Q: What surface does the binder cover? The target is a mosquito glutathione transferase and the binder an antibody Fv, each chain numbered sequentially.

Target: MIYLVDKYGKDDSLYPRDPQRRAVINQRLFFDMGTLYQRFADYYYPQMFEGAAENPDAYTKIGDALGFLECFLEGQTFVAGGDSLSLADLSLLASLTTFEVAGYDISEFKNVSAWYGRIQKIAPGADLNKSWAEAARPLFDKVKKQQ

Starting Fv: VH: QVQLQQSGPGLVKPSGTLSLTCAVSGALFHHFDLWSWVRQSPGRGLEWIGGILFRGITFYSPSLKSRVTMSVDQPKNQFSLHLTSVTAADTAVYYCARKDFLGVYWGQGTLVTVSS VL: DIQLTQSPSSLSVSVGDRVTITCRASQATKNGVAWYQQKPGKAPKLLLYATSKLASGVPSRFSGSGSGTDFTLTISSLQPEDFATYYCQHLTLQSFFGGGTKVEIK

A model of the two together, with the target as the first chain:
């Protein structure tokens, strides 16, 4: 089930009407929500909000998910392929911004790192998104001190 | 286009429970979104009530936390406010709001009056 | 918890005037403040975030500055559509507002 919407109104550029393009974009959106960010939350949220001890197995699963993203970006400028920015890039940019604020080092994932640097410069709302993610920095800093 | 549509009764009896729902349309599943409720008493400023984060993590205003709960229904893309033991001081326009990486989106506002 | 105090509570001004509104935090905020505009009967609208960055579609006559505990919203030349109430908000998960500043026609 997809609650996908025309945030930009006029020309559907971030969510093209072509069904094959939408299928790839949708898969990347589900990957972000159901795999990548879910695994990040599985590791960080118990520590931040419940006082739980670190779970190394949950930490490892974050790296595995970044490995999948690395594969999606092989030979691609944008995470869903094609020649332009899509909703998938915006969704995953939001996740990676939070990873950065949390202090998760993505440098071993070369495609992900290069993509992150590119998308931050061109994505609408990148600066606003960073500002929202920074609101959580004190909570992530608390997790780092426990480690 | 992101739209937030509020629903719920505009009249609540004293000592009763104020209940409002906010349905979000036109937006992706952004797990970073901060969903919040804000109220404004007649002729007064904006008062933050609380917010809810991905996986149901809540943050409430200290002055209201004993009477407030919030919840999210992710399949329906909706979030709700419940404020118990209301008095005339709780009469206000209630707004839901959603912060994401493109901006802040507000519901249309619901005037809730606490009166017999 | 960070409390925000705005001043003045109201201003009586004319079209073309330079308007300055201040917001003081009870303790330093690393994330700065956001500024909102609200017209009667309408929901607030985001103007600025992270102290000085313009939200999408906001005219360049709006600017923000400040650091630590003291923050300022400036309207360089007031336009008729700028008569409204302005609120600051600190950028944290506990998102308290300042008391508001009403900008009225003289």
């Amino acid at each position: 089930m997809i609650y996908l919407v025309d945030k930009y109104g006029k020309d559907d550029s971030l969510y093209p009407r072509d069904p094959q393009r939408r299928a790839v974009i949708n898969q990347r959106l589900f990957f972000d929500m159901g795999t990548l960010y879910q695994r990040f939350a599985d590791y960080y949220y118990p520590q931040m909000f419940e006082g739980a001890a670190e779970n190394p197995d949950a930490y490892t699963k974050i790296g595995d998910a970044l490995g999948f993203l690395e594969c999606f970006l092989e030979g691609q400028t944008f995470v869903a392929g094609g020649d332009s920015l899509s909703l998938a890039d915006l969704s995953l940019l939001a996740s990676l911004t939070t990873f950065e604020v949390a202090g998760y080092d993505i440098s071993e994932f070369k495609n992900v790192s290069a993509w992150y640097g590119r998308i931050q410069k061109i994505a609408p709302g990148a600066d606003l998104n960073k500002s929202w993610a920074e609101a959580a920095r004190p909570l992530f800093d608390k997790v780092k001190k426990q480690q | 286009q992101v739209q937030l549509q509020q629903s719920g009764p505009g009249l609540v009896k004293p000592s009763g429970t104020l209940s409002l729902t906010c349905a979000v349309s036109g937006a992706l599943f952004h797990h970073f979104d901060l969903w919040s409720w804000v109220r404004q008493s007649p002729g007064r400023g904006l008062e933050w009530i609380g917010g809810i984060l991905f996986r149901g993590i809540t943050f409430y205003s200290p002055s209201l936390k004993s009477r407030v709960t919030m919840s999210v229904d992710q399949p329906k893309n909706q979030f709700s406010l419940h404020l118990t033991s209301v008095t005339a001081a709780d009469t206000a326009v209630y707004y839901c709001a959603r912060k994401d990486f493109l901006g802040v989106y507000w519901g249309q506002g619901t005037l809730v009056t606490v009166s017999s | 918890d960070i409390q925000l105090t705005q001043s003045p509570s109201s201003l009586s001004v004319s079209v073309g005037d330079r308007v300055t509104i201040t917001c003081r935090a009870s303790q330093a905020t690393k994330n700065g403040v956001a500024w909102y505009q609200q017209k009667p009967g309408k929901a607030p609208k985001l103007l600025l975030y992270a102290t000085s960055k313009l939200a999408s579609g906001v005219p360049s006559r709006f600017s923000g500055s400040g650091s630590g505990t003291d923050f300022t919203l400036t309207i360089s030349s007031l336009q008729p559509e700028d008569f409204a109430t302005y609120y600051c908000q600190h950028l944290t998960l506990q998102s308290f507002f300042g008391g508001g500043t009403k900008v009225e026609i003289k």

A: It covers a largely helical surface. VH loops lie against the target's Met33, Tyr37, Tyr45 and Phe49 and the stretch around Ala94, while VH and VL meet over the target's Trp132. Every structure and outcome here is computed, and none is measured.

Q: What happens with methionine in place of VH Phe32, leucine in place of VH Gly103 and histidine in place of VL Ala50?

A: This candidate is predicted to be strongly deleterious. VH Phe32 originally rests against the target's Tyr37, Ala94, Ser95 and Thr98, while the two small residues only graze the target. No reliable binding arrangement emerges afterward, so a lost ring and added crowding are only possible explanations.

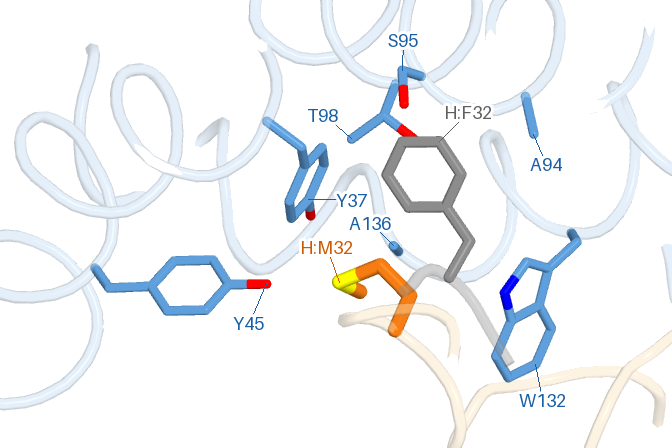
Methionine in place of VH Phe32 near the target's Tyr37 and Ala94, with the old side chain gray, the new one orange and target residues blue. Dashes in these pictures mark polar contacts in a single prediction; some don't hold up in repeat predictions, and the text doesn't count them.

Q: And valine in place of VH Phe29, with isoleucine in place of VL Leu91?

A: The pair is predicted to bind more weakly. VH position 29 trades the target's Met33 for Tyr3, while VL position 91 stays against the target's Trp132. Losing the aromatic contact may outweigh a new hydrogen bond from VH Arg55 to the target's Gln38.

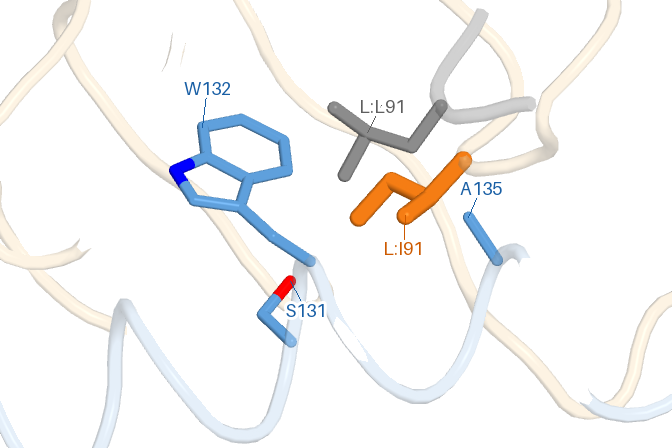
Isoleucine in place of VL Leu91, beside the target's Ser131, Trp132 and Ala135.

Q: What about valine in place of VH Ala27, asparagine in place of VH Arg55 and serine in place of VH Phe101?

A: A much weaker binder is expected. In the parent sequence, VH Ala27 makes little contact, but VH Arg55 forms a salt bridge with the target's Asp42, and VH Phe101 meets its Leu90 and Asn129. Short polar replacements probably cannot supply these contacts, though the candidate's placement is too uncertain to tell.

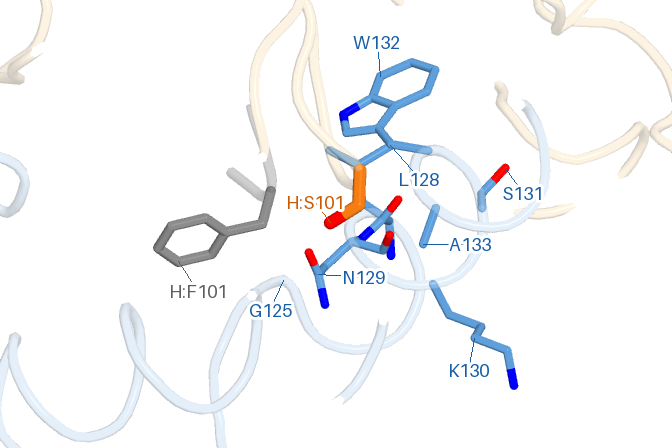
Serine in place of VH Phe101, overlaid on the parent's pose near the target's Leu128 and Asn129.

Q: How do leucine in place of VH Asp100 and alanine in place of VH Val104 fare?

A: They are predicted to be highly deleterious. Both original residues engage the target's Trp132, the aspartate through a backbone hydrogen bond and the valine through packing. The candidate has no dependable pose, perhaps because this loop loses its fit around the tryptophan.

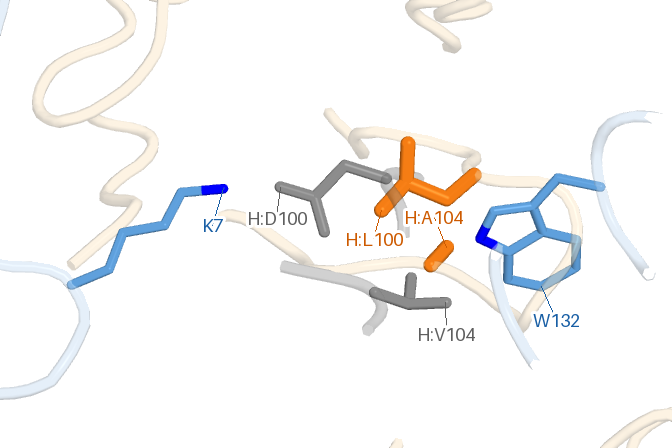
Leucine in place of VH Asp100 and alanine in place of VH Val104, overlaid on the parent's pose near the target's Lys7 and Trp132.

Q: What follows from glycine in place of VH His31, phenylalanine in place of VL Asn31 and glutamate in place of VL Leu91?

A: Weaker binding is predicted. Glycine gives up the histidine's hydrogen bond to the target's Ser95 and most of its contact with Tyr37. The phenylalanine only brushes the target's Glu134, where asparagine packed. VL position 91, VH Asp100 and VH Val104 all lose contacts with the target's Trp132, where a charge may be a poor substitute for leucine.

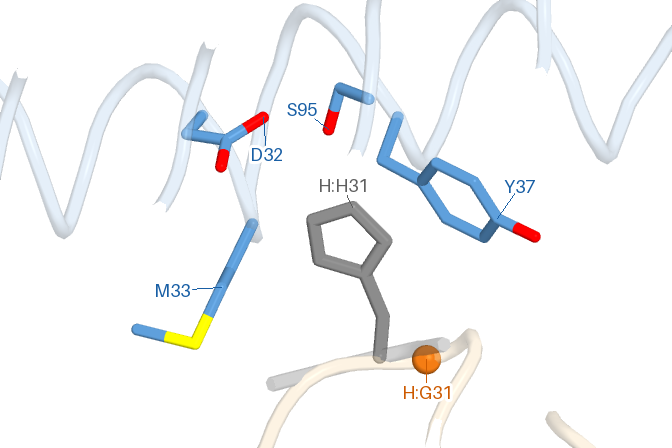
Glycine in place of VH His31, near the target's Tyr37 and Ser95.

Q: And glycine in place of VH Lys99, with tyrosine in place of VL Leu93?

A: This is predicted to be beneficial, and it becomes the parent sequence. Where leucine hardly reached the target, tyrosine lies against its Pro138 and Leu139 and makes a backbone-to-backbone hydrogen bond with Ala135. A broad ring suits that nonpolar patch. Glycine gives up most of the lysine's contact with the target's Trp132, and neither substitution can be credited alone.

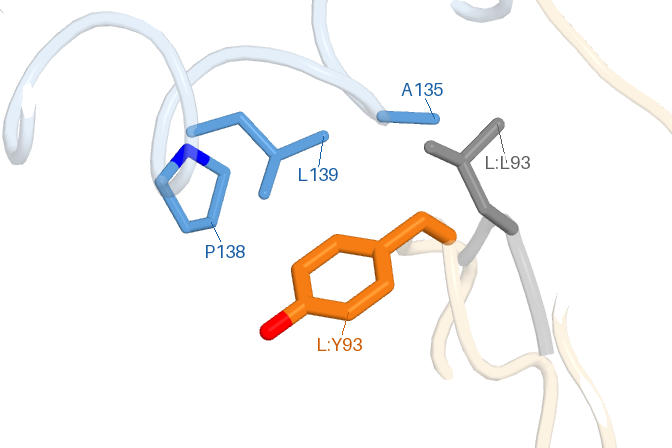
Tyrosine in place of VL Leu93, beside the target's Ala135, Pro138 and Leu139.

Q: What about tyrosine in place of VH Phe29, lysine in place of VH Leu34 and glutamate in place of VH Ile57?

A: The candidate is expected to be a stronger binder, and all three carry forward. VH position 29 moves from the target's Leu90, its partner in the parent sequence, to Leu29 and Met33. The lysine and glutamate keep contact with the target's Trp132 and Phe49, respectively. The benefit may be indirect: VH His31 gains a hydrogen bond to the target's Asp32, and VH Phe54 gains nonpolar packing with its Met48 and Phe49.

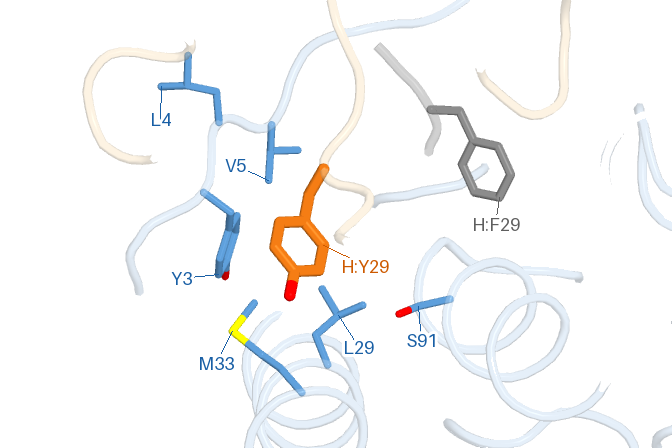
Tyrosine in place of VH Phe29 near the target's Leu29 and Met33, with the old binder overlaid on the new pose.

Q: How about proline in place of VH Gly26, glutamate in place of VL Asn31 and tryptophan in place of VL Tyr93?

A: That combination is predicted to bind far more weakly. Glutamate loses the asparagine's hydrogen bonds to the target's Ser131, and proline adds only a glancing contact. The bulkier tryptophan reaches the target's Phe49 but drops the backbone bond to Ala135. The Fv shifts and VH Lys34 leaves the target's Trp132, suggesting a wider loss of fit.

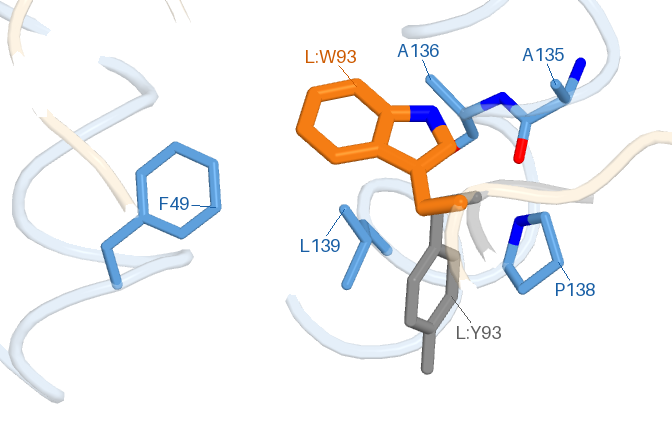
Tryptophan in place of VL Tyr93, near the target's Phe49, Ala135 and Leu139.

Q: What does phenylalanine do in place of each of VH Tyr29, VH Gly99 and VL Leu91?

A: The predicted effect is strongly deleterious. VH position 29 leaves the target's Leu29 and Met33. The other two rings both press on the target's Trp132, where their predecessors made little or no contact. They may crowd it, since the Fv moves and VH Phe54 loses the target's Tyr45 and Met48.

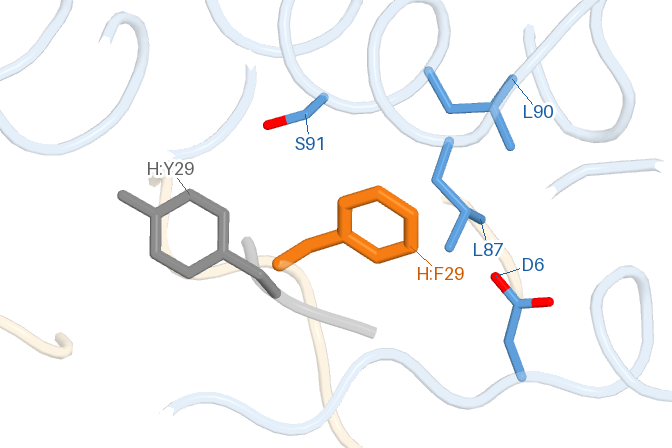
Phenylalanine in place of VH Tyr29 near the target's Leu90 and Ser91, with the old binder overlaid on the new pose.

Q: And tyrosine in place of VH Lys34, with isoleucine in place of VL Leu91?

A: This is expected to be a much weaker binder. Tyrosine keeps the lysine's contact with the target's Trp132, and isoleucine joins it there. However, VH His31 loses its bond to the target's Asp32, and VH Phe32 leaves the target's Tyr37 and Ala94. Added bulk at the tryptophan may displace this loop.

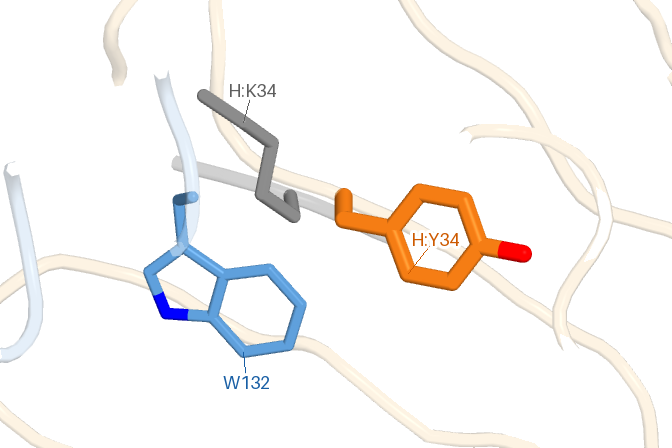
Tyrosine in place of VH Lys34, beside the target's Trp132.

Q: What happens with phenylalanine in place of VH Leu28, tyrosine in place of VH His30 and glutamine in place of VL Asn31?

A: The candidate is predicted to bind more tightly and becomes the parent sequence. Phenylalanine keeps the target's Leu87 and exchanges Tyr8 for Leu90, a plausible hydrophobic fit. Tyrosine, like the histidine, only skims the target. Glutamine gives up hydrogen bonds to the target's Ser131 and rests on Pro138. A close approach between VL Lys30 and the target's Arg137 also disappears, possibly easing repulsion.

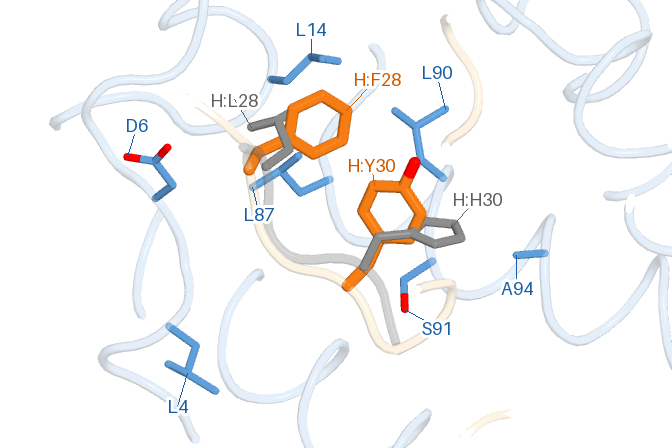
Phenylalanine in place of VH Leu28 and tyrosine in place of VH His30, near the target's Leu87, Leu90 and Ser91.

Q: What about serine in place of VH Arg55, tyrosine in place of VH Phe59 and asparagine in place of VH Phe101?

A: Together they are predicted to be highly deleterious. In the parent sequence, VH Arg55 hydrogen-bonds to the target's Met33 backbone, VH Phe59 meets its Phe49 and Leu139, and VH Phe101 nestles among its Leu90, Leu93, Ala94, Gly125 and Asn129. The candidate cannot be placed reliably, but asparagine seems ill suited to that largely nonpolar site.

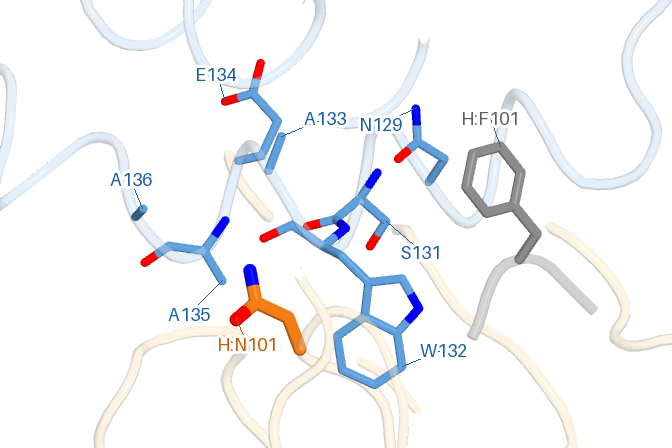
Asparagine in place of VH Phe101, overlaid on the parent's pose near the target's Asn129 and Trp132.

Q: How do threonine in place of VH Phe32, phenylalanine in place of VH Arg55 and tryptophan in place of VL Tyr49 fare?

A: Far weaker binding is expected. Threonine retains the target's Ala94, and tryptophan retains its Asp127, Leu128 and Ser131. Phenylalanine lies against the target's Met33 and Tyr37 without the arginine's hydrogen bonds. That loss may matter, as may VH Phe54 leaving the target's Met48 and Phe49.

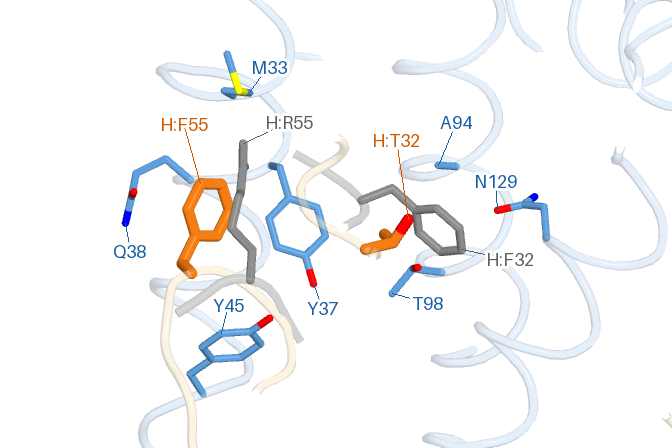
Phenylalanine in place of VH Arg55 and threonine in place of VH Phe32, near the target's Met33, Tyr37 and Ala94.

Q: And arginine in place of both VH Gly56 and VH Glu57?

A: This candidate is predicted to bind much more weakly. VH position 56, previously without steady contact, gains the target's Tyr45 and a salt bridge to Glu50. VH position 57 keeps the target's Phe49 but loses Tyr45. Meanwhile VH Phe28, VH His31 and VH Phe54 lose the target's Leu90, Met33 and Met48, respectively. An added salt bridge apparently cannot repay that lost packing.

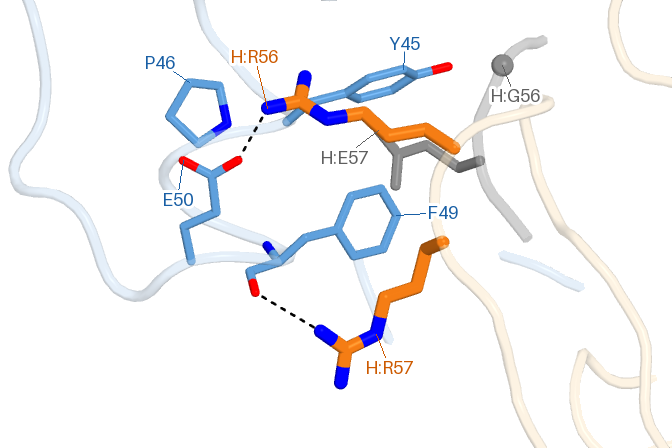
Arginine in place of VH Gly56 and VH Glu57, near the target's Tyr45, Phe49 and Glu50.

Q: Which design is best overall?

A: The one with Phe28, Tyr29, Tyr30, Lys34, Glu57 and Gly99 in VH, and Gln31 and Tyr93 in VL. It is predicted to bind far more tightly than the starting Fv.

Its sequence: VH: QVQLQQSGPGLVKPSGTLSLTCAVSGAFYYHFDKWSWVRQSPGRGLEWIGGILFRGETFYSPSLKSRVTMSVDQPKNQFSLHLTSVTAADTAVYYCARGDFLGVYWGQGTLVTVSS VL: DIQLTQSPSSLSVSVGDRVTITCRASQATKQGVAWYQQKPGKAPKLLLYATSKLASGVPSRFSGSGSGTDFTLTISSLQPEDFATYYCQHLTYQSFFGGGTKVEIK

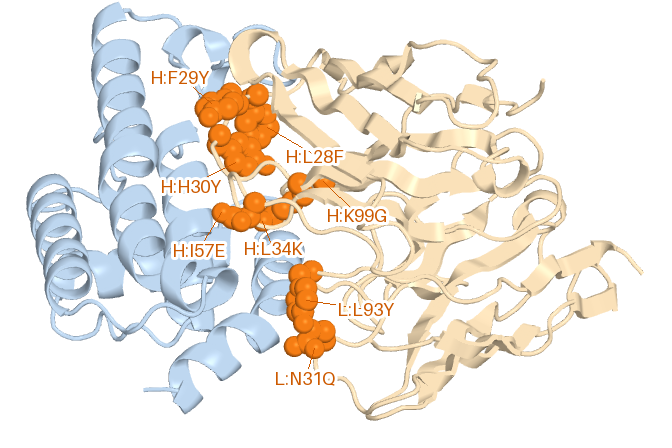
The whole final complex, with the target pale blue, the binder pale orange and side chains that differ from the start as orange spheres.

Q: What does this target want from a binder?

A: The predictions favor aromatic side chains on its nonpolar patches: VH Phe28 and VH Phe101 around the target's Leu90, VH Tyr29 on its Met33, VH Phe32 on its Ala94, VH Phe54 and VH Phe59 around its Phe49, and VL Tyr93 on its Leu139. They also favor keeping hydrogen-bonding side chains at VH His31 and VH Arg55, and surrounding the target's Trp132 with the nonaromatic VH Lys34, VH Asp100, VH Val104 and VL Leu91.

Because the substitutions come in groups, each individual preference is an inference. With that limit, the predictions favor avoiding small polar residues at VH position 101, extra rings around the target's Trp132, charge at VL position 91, and new contacts that cost packing elsewhere.